# Fitting a helical minibinder to the loops of a DUF4352 domain

A site made mostly of loops poses an awkward chemical problem. Exposed backbone groups and charged side chains lie among tyrosine rings and aliphatic patches, so a binder must cover the greasy surfaces without leaving polar groups buried and unpaired. An 89-residue minibinder faced such a site on a DUF4352 domain-containing protein from Streptosporangiaceae. All structures and binding effects described here were predicted by computation, and none was measured in an experiment.

Target sequence: QVARIGETITVEGLQNGVHVAVTVTRVIDNATPANQYTKPKVGHRFAAIEITLKNVGQAVYSDSPTYAGTLIDAEGQQYRSTYSDVTEGASFGGAVTIARGDERKGVIVFEVPTSVKLAKLQYGPAIGLQKGEWALF

Starting binder sequence: MRRKVLDELRERGEELAKRIEHKLEVLGMAEAAEKVAPRKELAEELVEDMENAEDDEEFAPFAAKFLKILDSYAVLDQALKALQAKRRQ

In silico complex, binder last:
């Protein structure tokens, strides 16, 4: 099952009673580095995927969204985020703690070769649980 | 002063990584290395960046990224601790 931008998939967290409604809200295909010392390598660019995480479960949701997300390009190559900051949106930092009923919005930043076309984002809690997928086009 | 901060960050990161690796080993989680290795790799890169920084302005953003890795480690460690405790029930 692959959602479109704006659609929500609820995923189950690692901790008991954690259900997270995840929505991809914006794709920033070419994002602007926020810091001159933490910028993309030559021949690479930042891409940023904005998501919302809403705790729709019974227990507090604690996770590291940056490591929970994987970007997939049109050729099937996978990319992992490295905590880079961009001007187009705030990151989730190293970890979030989201109380029941609350939500957080942020970007996950990926460094990709300039030539690649973004295809999908996968997001799910880190260990052994179901992941949601979103088409980014 | 930057060296002292770097040494403290590195030591804390190594401690957390060891704790996580031990919990994964005890839990028999083969995919465990996949959860730690990217953080370890980035941490090692940031240590080099912090070592090579010429002033506080250059050092600070690398240290800030390292602190995000420590937070990520802490959350993973807590999750594994909870799994370990539940398994013993």
């Amino acid at each position: 099952q692959v959602a479109r931008i704006g659609e929500t998939i609820t995923v189950e967290g690692l901790q008991n009673g954690v259900h997270v409604a995840v929505t991809v809200t914006r794709v920033i295909d070419n994002a602007t580095p926020a810091n001159q010392y933490t910028k993309p390598k030559v021949g690479h660019r930042f891409a940023a995927i904005e998501i919302t995480l809403k705790n729709v479960g019974q227990a507090v949701y604690s996770d590291s969204p940056t490591y929970a997300g994987t970007l997939i390009d049109a050729e099937g190559q996978q990319y992992r985020s490295t905590y880079s900051d961009v001007t187009e949106g705030a990151s989730f930092g190293g970890a979030v703690t989201i109380a029941r009923g609350d939500e957080r919005k942020g970007v996950i930043v990926f460094e990709v070769p300039t030539s690649v076309k973004l295809a999908k984002l996968q997001y799910g809690p880190a260990i052994g649980l179901q992941k949601g997928e979103w088409a980014l086009f | 002063m930057r060296r002292k901060v770097l040494d403290e960050l590195r030591e804390r990161g190594e401690e957390l990584a060891k704790r996580i690796e031990h919990k994964l080993e005890v839990l028999g989680m083969a995919e465990a290395a996949e959860k730690v290795a990217p953080r370890k790799e980035l941490a090692e890169e940031l240590v080099e960046d912090m070592e090579n920084a010429e002033d506080d302005e250059e050092f600070a953003p690398f240290a800030a990224k390292f602190l995000k890795i420590l937070d990520s480690y802490a959350v993973l460690d807590q999750a594994l601790k909870a799994l370990q405790a539940k398994r013993r029930q």

The binder's fourth helix supplied most of the starting interface, running past target Tyr37, Tyr83 and Gly94 toward Ile127 and Asn16. Its second and third helices and the loop between them reached target Ala126, Tyr67 and Arg80, among other residues. Each candidate was made by mutating the baseline, meaning the best binder so far, and was compared with it.

## Along the fourth helix

The first candidate carried Lys68→Asn/Ala79→Lys, and its predicted affinity decreased relative to the baseline. Binder Lys68 had lain against target Tyr83, Gly93 and Gly94 and formed a salt bridge with Asp85, whereas asparagine only grazed target Ala95. Binder Ala79 had brushed target Gln15, and the lysine replacing it found no lasting partner. The whole binder also sat differently, making local causes hard to assign. The starting design remained the baseline.

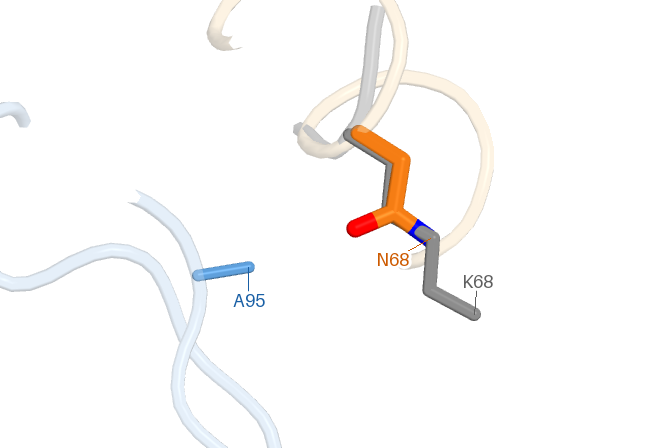
Lys68→Asn near target Ala95, with the old binder laid onto the new pose, the old side chain gray, the new one orange and the target residue blue. Dashes in these pictures mark polar contacts in a single prediction; a bond that most other predictions lack is treated as absent in the text.

Swapping in Leu80→Val/Lys86→Thr gave a binder predicted to be stronger. The shorter valine kept only a trace of leucine's contact with target Ile127. Threonine stayed against target Asn16, now hydrogen bonding to its backbone. Elsewhere, binder Glu41 gained a salt bridge with target Arg80, and binder Ala82 and Leu83 settled against target Gln15 and Ile127, respectively, although some contacts with target Ala126, Asn35 and Tyr37 lapsed. The benefit may have come from this wider adjustment, and neither mutation could be credited alone. Both were carried forward.

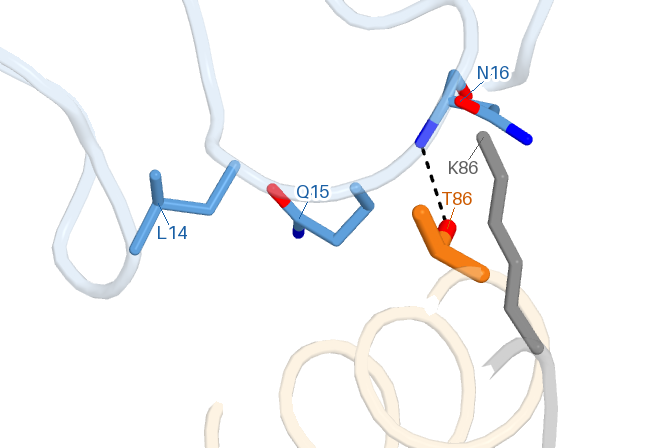
Lys86→Thr beside target Leu14, Gln15 and Asn16, with the old binder superimposed on the new pose.

The next candidate modeled was Leu42→Val/Leu83→Ile, and it appeared to impair binding severely. On the binder's third helix, Leu42 had reached target Tyr83, while valine merely skimmed target Tyr67. Ile83 kept leucine's partners, target Leu14 and Ile127, but binder Ala79 left target Ile127 and binder Thr86 let go of target Asn16. Both replacements branch at the beta carbon, crowding the backbone and generally suiting helices less well than leucine, which may have contributed. Neither was kept.

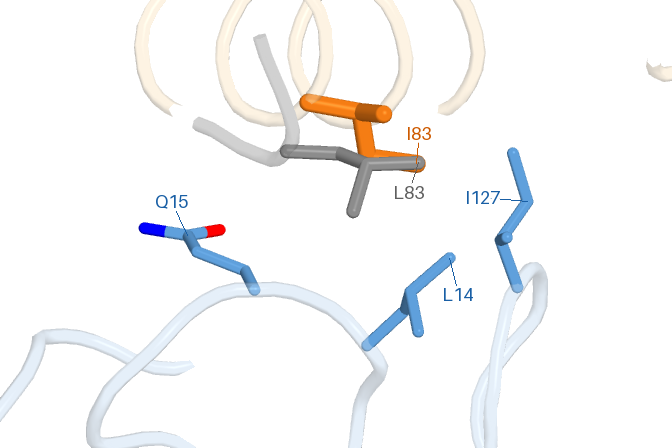
Leu83→Ile among target Leu14, Gln15 and Ile127.

With Asp71→Tyr/Val75→Lys in place, the binder was predicted to underperform the baseline by a wide margin. Tyrosine preserved the contact with target Gly94 and added Ala95. Binder Val75 had nestled against target Ser62, Asp63 and Ala95, of which lysine retained only Ala95, making no salt bridge with the aspartate. Two bulky residues may have fitted poorly where the helix passed close to the target. The pair was dropped.

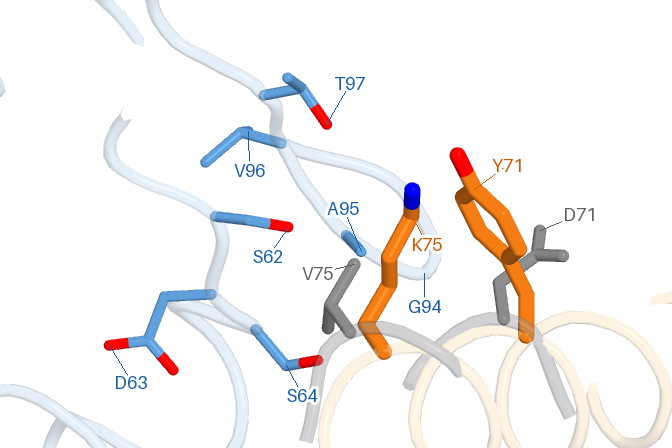
Asp71→Tyr/Val75→Lys near target Ser62, Asp63, Gly94 and Ala95.

The binder was then changed by Lys68→Asn alone, with essentially no net effect on computed binding. In this baseline the lysine touched target Tyr83 and Gly94 and had no salt bridge. Asparagine lay against target Gly93 and Gly94, while binder Leu46 and Asp49 took up contacts with target Tyr83, perhaps offsetting losses elsewhere. The mutation was not adopted. Its neutrality cast suspicion on Ala79→Lys in the first candidate, although the two backgrounds differed.

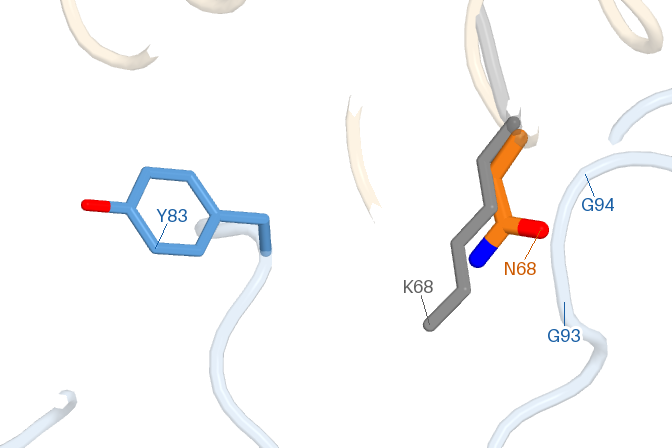
Lys68→Asn beside target Tyr83, Gly93 and Gly94.

Gln78→Phe made the binder engage the target about as well as before, according to the prediction. Glutamine had scarcely reached target Ser62, whereas the phenyl ring rested on both Ser62 and Val60. Covering this extra surface evidently brought little net reward, and the baseline stood.

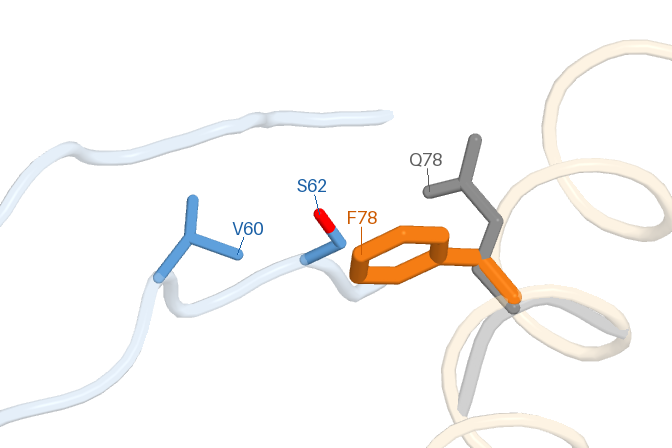
Gln78→Phe next to target Val60 and Ser62.

For the candidate carrying only Leu83→Ile, predicted affinity fell below the baseline. Isoleucine again met target Leu14 and Ile127, but binder Thr86 and Gln89 lost their hydrogen bonds to target Asn16. Moving a branch without changing the side chain's size seemed enough to disturb the end of the helix, so leucine stayed. The loss was smaller than with Leu42→Val/Leu83→Ile, suggesting that Val42 had added a cost in that pair.

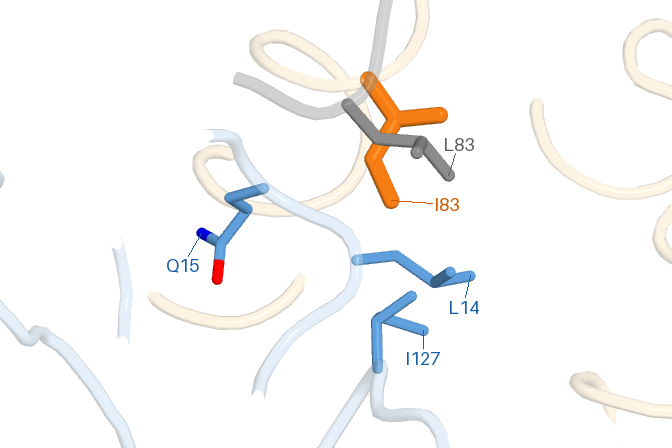
Leu83→Ile with target Leu14, Gln15 and Ile127.

Swapping in Lys68→Leu left modeled binding much like that of the baseline. Leucine touched the same target residues, Tyr83 and Gly94, plausibly standing in for the hydrocarbon stem of lysine. Together with the asparagine result, this implied that a positive charge was dispensable here in this background. The baseline kept its lysine.

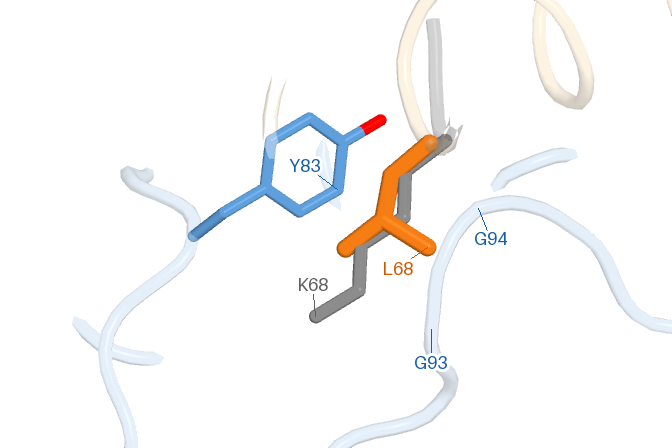
Lys68→Leu alongside target Tyr83, Gly93 and Gly94.

When Gln78→Glu was modeled, it appeared to leave binding largely unaffected. Like glutamine, glutamate made only glancing contact with target Ser62, so its charge probably remained in water. Binder position 78 had now tolerated an amide, an aromatic ring and an acid. Glutamine was retained.

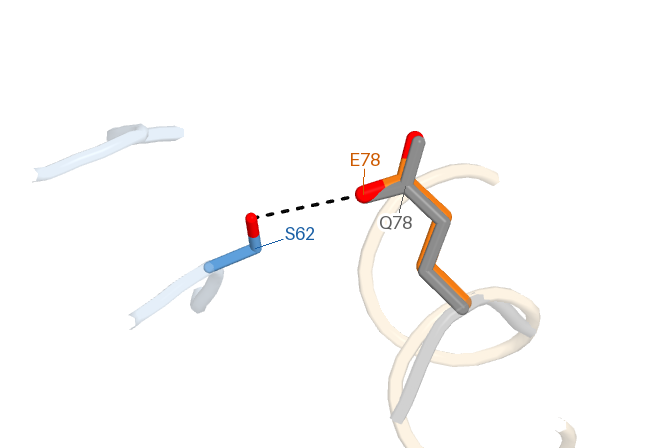
Gln78→Glu near target Ser62.

## The target's Tyr67 and Arg80 patch and its surroundings

With Leu42→Phe/Val75→Met in place, the binder fell short of the baseline in predicted affinity. Phenylalanine lay against target Thr82 instead of Tyr83, while methionine kept valine's contacts with target Ser62, Asp63 and Ala95. Contacts grew around target Tyr37, but binder Glu41 lost its salt bridge to target Arg80, and binder Lys35 its hydrogen bond to the backbone of target Ala126. The larger side chains may have nudged those polar partners apart. Neither mutation was carried forward.

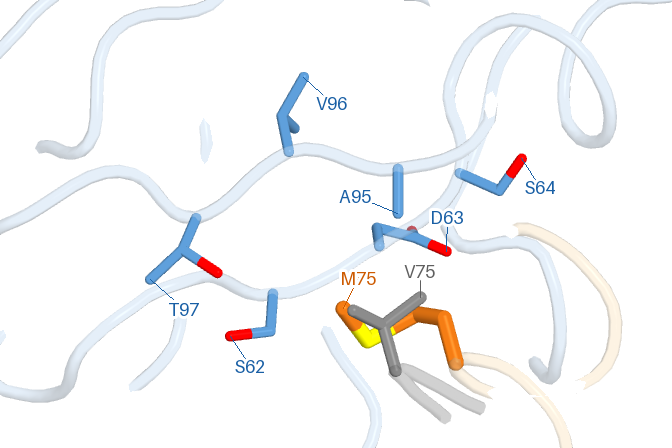
Val75→Met beside target Ser62, Asp63, Ser64 and Ala95.

The binder was next changed by Leu42→Asp/Thr86→Lys, and what followed was a predicted enhancement of binding. Where leucine had leaned on target Tyr83, aspartate met target Tyr67, hydrogen bonded to it and formed a salt bridge with Arg80. A carboxylate complements both a tyrosine hydroxyl and a positively charged guanidinium group. The restored Lys86 traded threonine's backbone hydrogen bond with target Asn16 for one with target Leu14, and lay along Gln15 and Asn16. Either mutation could have contributed, and the pair became the new baseline.

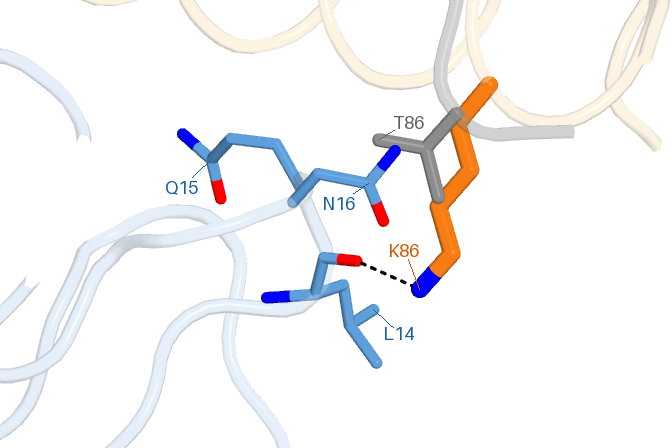
Thr86→Lys next to target Leu14, Gln15 and Asn16.

Glu15→Ala/Val80→Leu made the binder hold the target less well in the prediction. Binder position 15, on the first helix, had no persistent target contact with either side chain, and both valine and leucine at position 80 touched target Ile127. Binder Glu57 lost contact with target Tyr37, but the contacts offered no clear explanation. Glu15 and Val80 stayed in the binder.

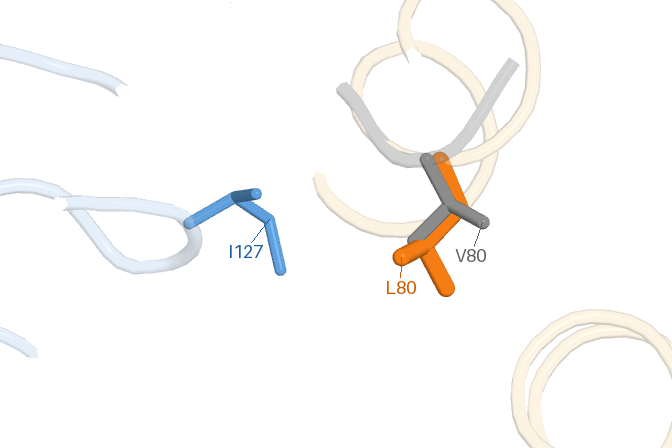
Val80→Leu beside target Ile127.

The candidate bearing Arg39→Ile had lower computed affinity than the baseline. From the binder's loop, both residues rested against target Tyr67. With isoleucine, however, binder Pro38 left that ring, and binder Lys35 lost both its packing and its hydrogen bond with target Ala126. A stiff, branched side chain may have seated the loop less well than flexible arginine, despite new contacts elsewhere. Arginine was kept.

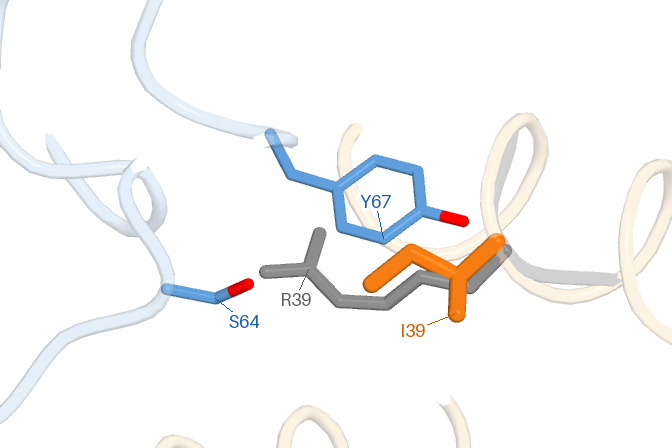
Arg39→Ile near target Ser64 and Tyr67.

Swapping in Asp42→Glu/Leu83→Val produced a binder expected to be far weaker. Glutamate kept the charge but none of aspartate's contacts with target Tyr67 and Arg80, and valine lost leucine's contact with target Leu14. The binder adopted another pose, so these losses could have been either causes or consequences of the move. The two mutations could not be judged separately, and both were discarded.

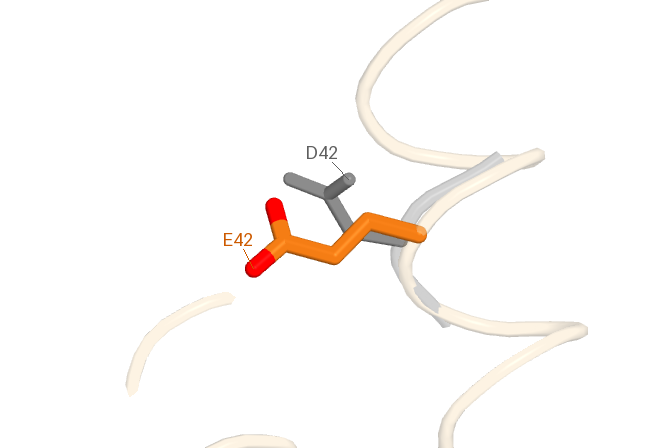
Asp42→Glu with the old binder overlaid on the new pose and no target residue near enough to draw.

## The middle and end of the fourth helix

Modeled next was Lys65→Glu, which appeared to impair binding greatly. Lysine had stretched between target Thr38 and Tyr83 and donated a hydrogen bond to the Tyr83 backbone. Glutamate held no stable contact, and the binder shifted to a different placement. Being shorter, oppositely charged and unable to donate that bond, it probably removed an anchor. The baseline retained Lys65.

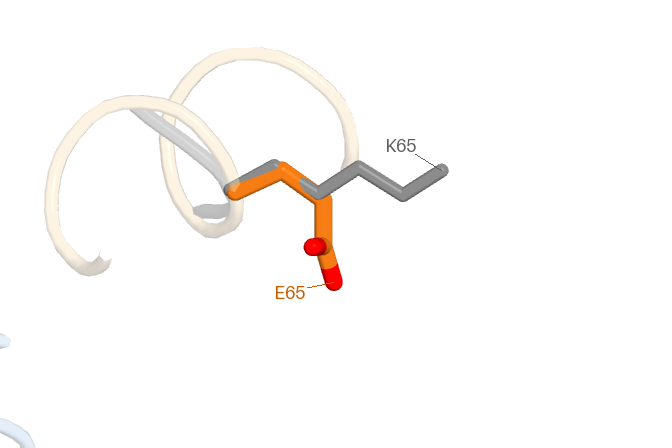
Lys65→Glu with the old binder superimposed on the new pose and no target residue within drawing distance.

With Ala82→Gln/Lys86→Leu in place, the binder trailed far behind the baseline in predicted binding. The original residues had engaged the target loop from Leu14 to Asn16. In the altered pose, both replacements lay against target Tyr37, and glutamine also touched Thr38. Leucine's side chain could not supply the hydrogen bond that lysine or threonine had offered, and glutamine may have crowded target Gln15. The pair was set aside.

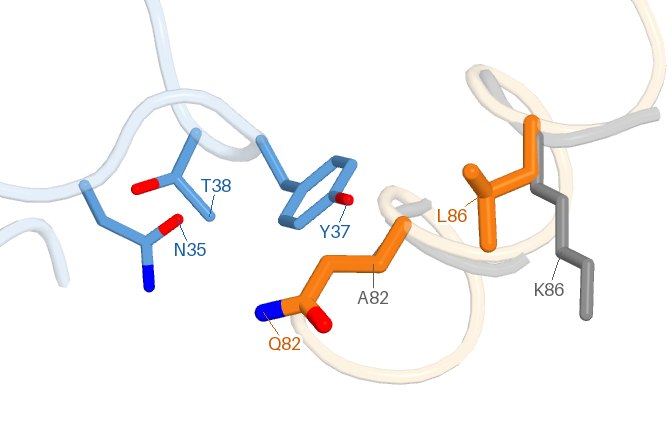
Ala82→Gln/Lys86→Leu near target Asn35, Tyr37 and Thr38, with the old binder laid over the new pose.

The binder was changed by Val75→Leu/Ala82→His, and the computed consequence was impaired binding. Leucine kept target Ser62 and Asp63 but missed Ala95, while histidine touched target Gln15 as alanine had. Binder Lys65 switched its hydrogen bond from target Tyr83 to Ser84, and binder Asp42 and Val80 lost packing against target Tyr67 and Ile127, respectively. Added bulk may have reseated the helix. The baseline was unchanged.

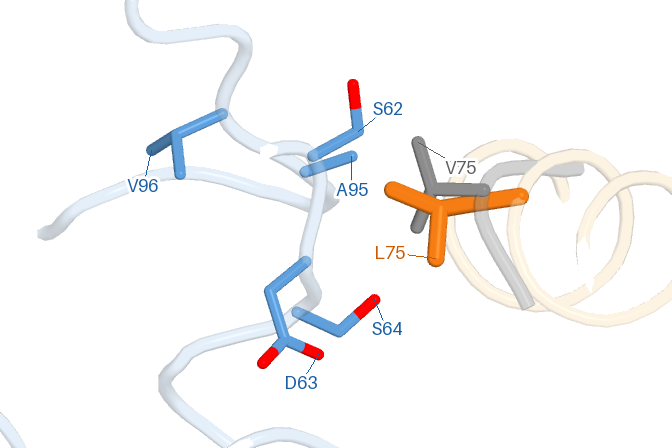
Val75→Leu among target Ser62, Asp63, Ser64 and Ala95.

## The second and third helices

Ala32→Leu made the binder grip the target better in the prediction. Alanine, on the second helix, had made no lasting contact, whereas leucine reached target Ile127. Binder Val36 also met target Ala126, and binder Lys35 gained hydrogen bonds to the backbone of target Pro125 and Gly128. Covering a hydrophobic side chain while pairing the surrounding backbone apparently outweighed the contacts that binder Pro38 and Glu41 lost at the target's Tyr67 and Arg80 patch. This candidate became the baseline.

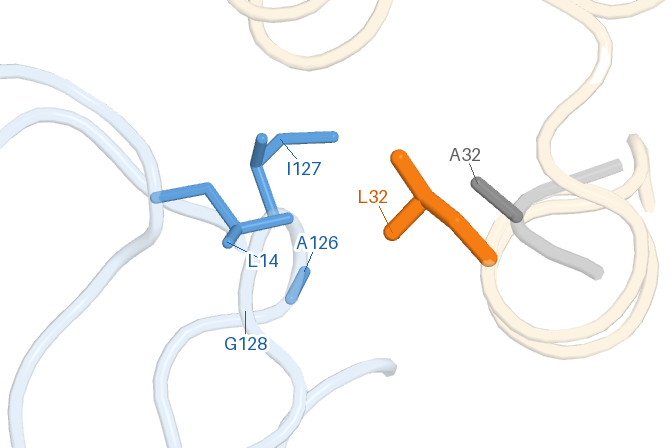
Ala32→Leu beside target Leu14, Ala126, Ile127 and Gly128.

For the candidate with Asp42→Ser, predicted affinity dropped far below the baseline. Aspartate had still formed its salt bridge with target Arg80, while the small, neutral serine found no steady partner and the binder changed pose. This single mutation suggested that the charge pair helped position the binder in this background. Aspartate was retained.

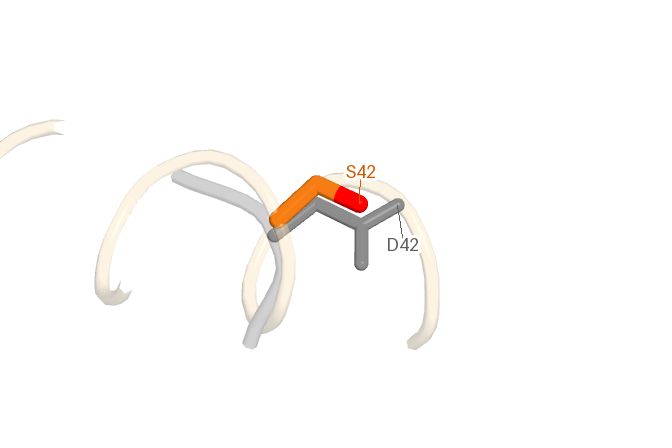
Asp42→Ser with the old binder overlaid on the new pose and no target residue close enough to show.

## The interface as a whole

The best design overall was the candidate that introduced Ala32→Leu, and it was predicted to bind far better than the start. Its net mutations were Ala32→Leu/Leu42→Asp/Leu80→Val, since position 86 had returned to lysine.

Final binder sequence: MRRKVLDELRERGEELAKRIEHKLEVLGMAELAEKVAPRKEDAEELVEDMENAEDDEEFAPFAAKFLKILDSYAVLDQAVKALQAKRRQ

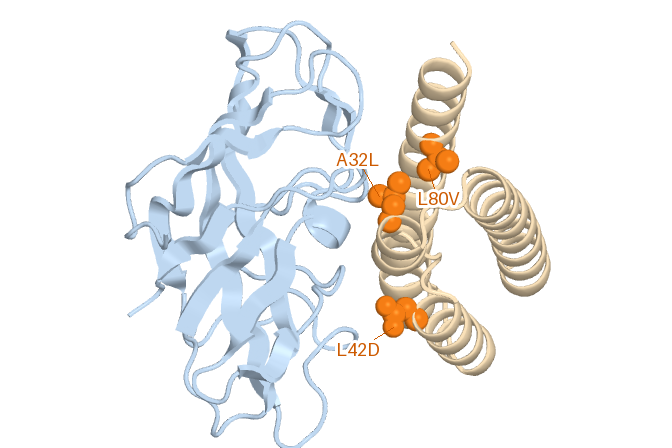
The whole final complex, with the target pale blue, the binder pale orange and the side chains that differ from the start as orange spheres.

The predictions favored hydrophobic cover for target Ile127 and Leu14, supplied by leucines at binder positions 32 and 83, together with well-placed polar groups. Binder Asp42 paired with target Arg80, binder Arg39 lay over target Tyr67 and bonded to nearby backbone, and binder Lys65 spanned target Thr38, Tyr83 and Ser84. Hydrogen bond donors at binder positions 35 and 86 suited the exposed target loops. Compact residues at binder positions 75, 79, 80 and 82 also seemed preferable, though that evidence came only from paired mutations. Binder positions 68 and 78 tolerated varied chemistry.

The predictions argued against an acid at binder position 65, serine in place of Asp42, isoleucine at 39 or 83 and, less certainly, extra bulk at 75 or 82. They favored side chains whose length and branching let them cover the target's greasy patches while preserving the polar contacts around them.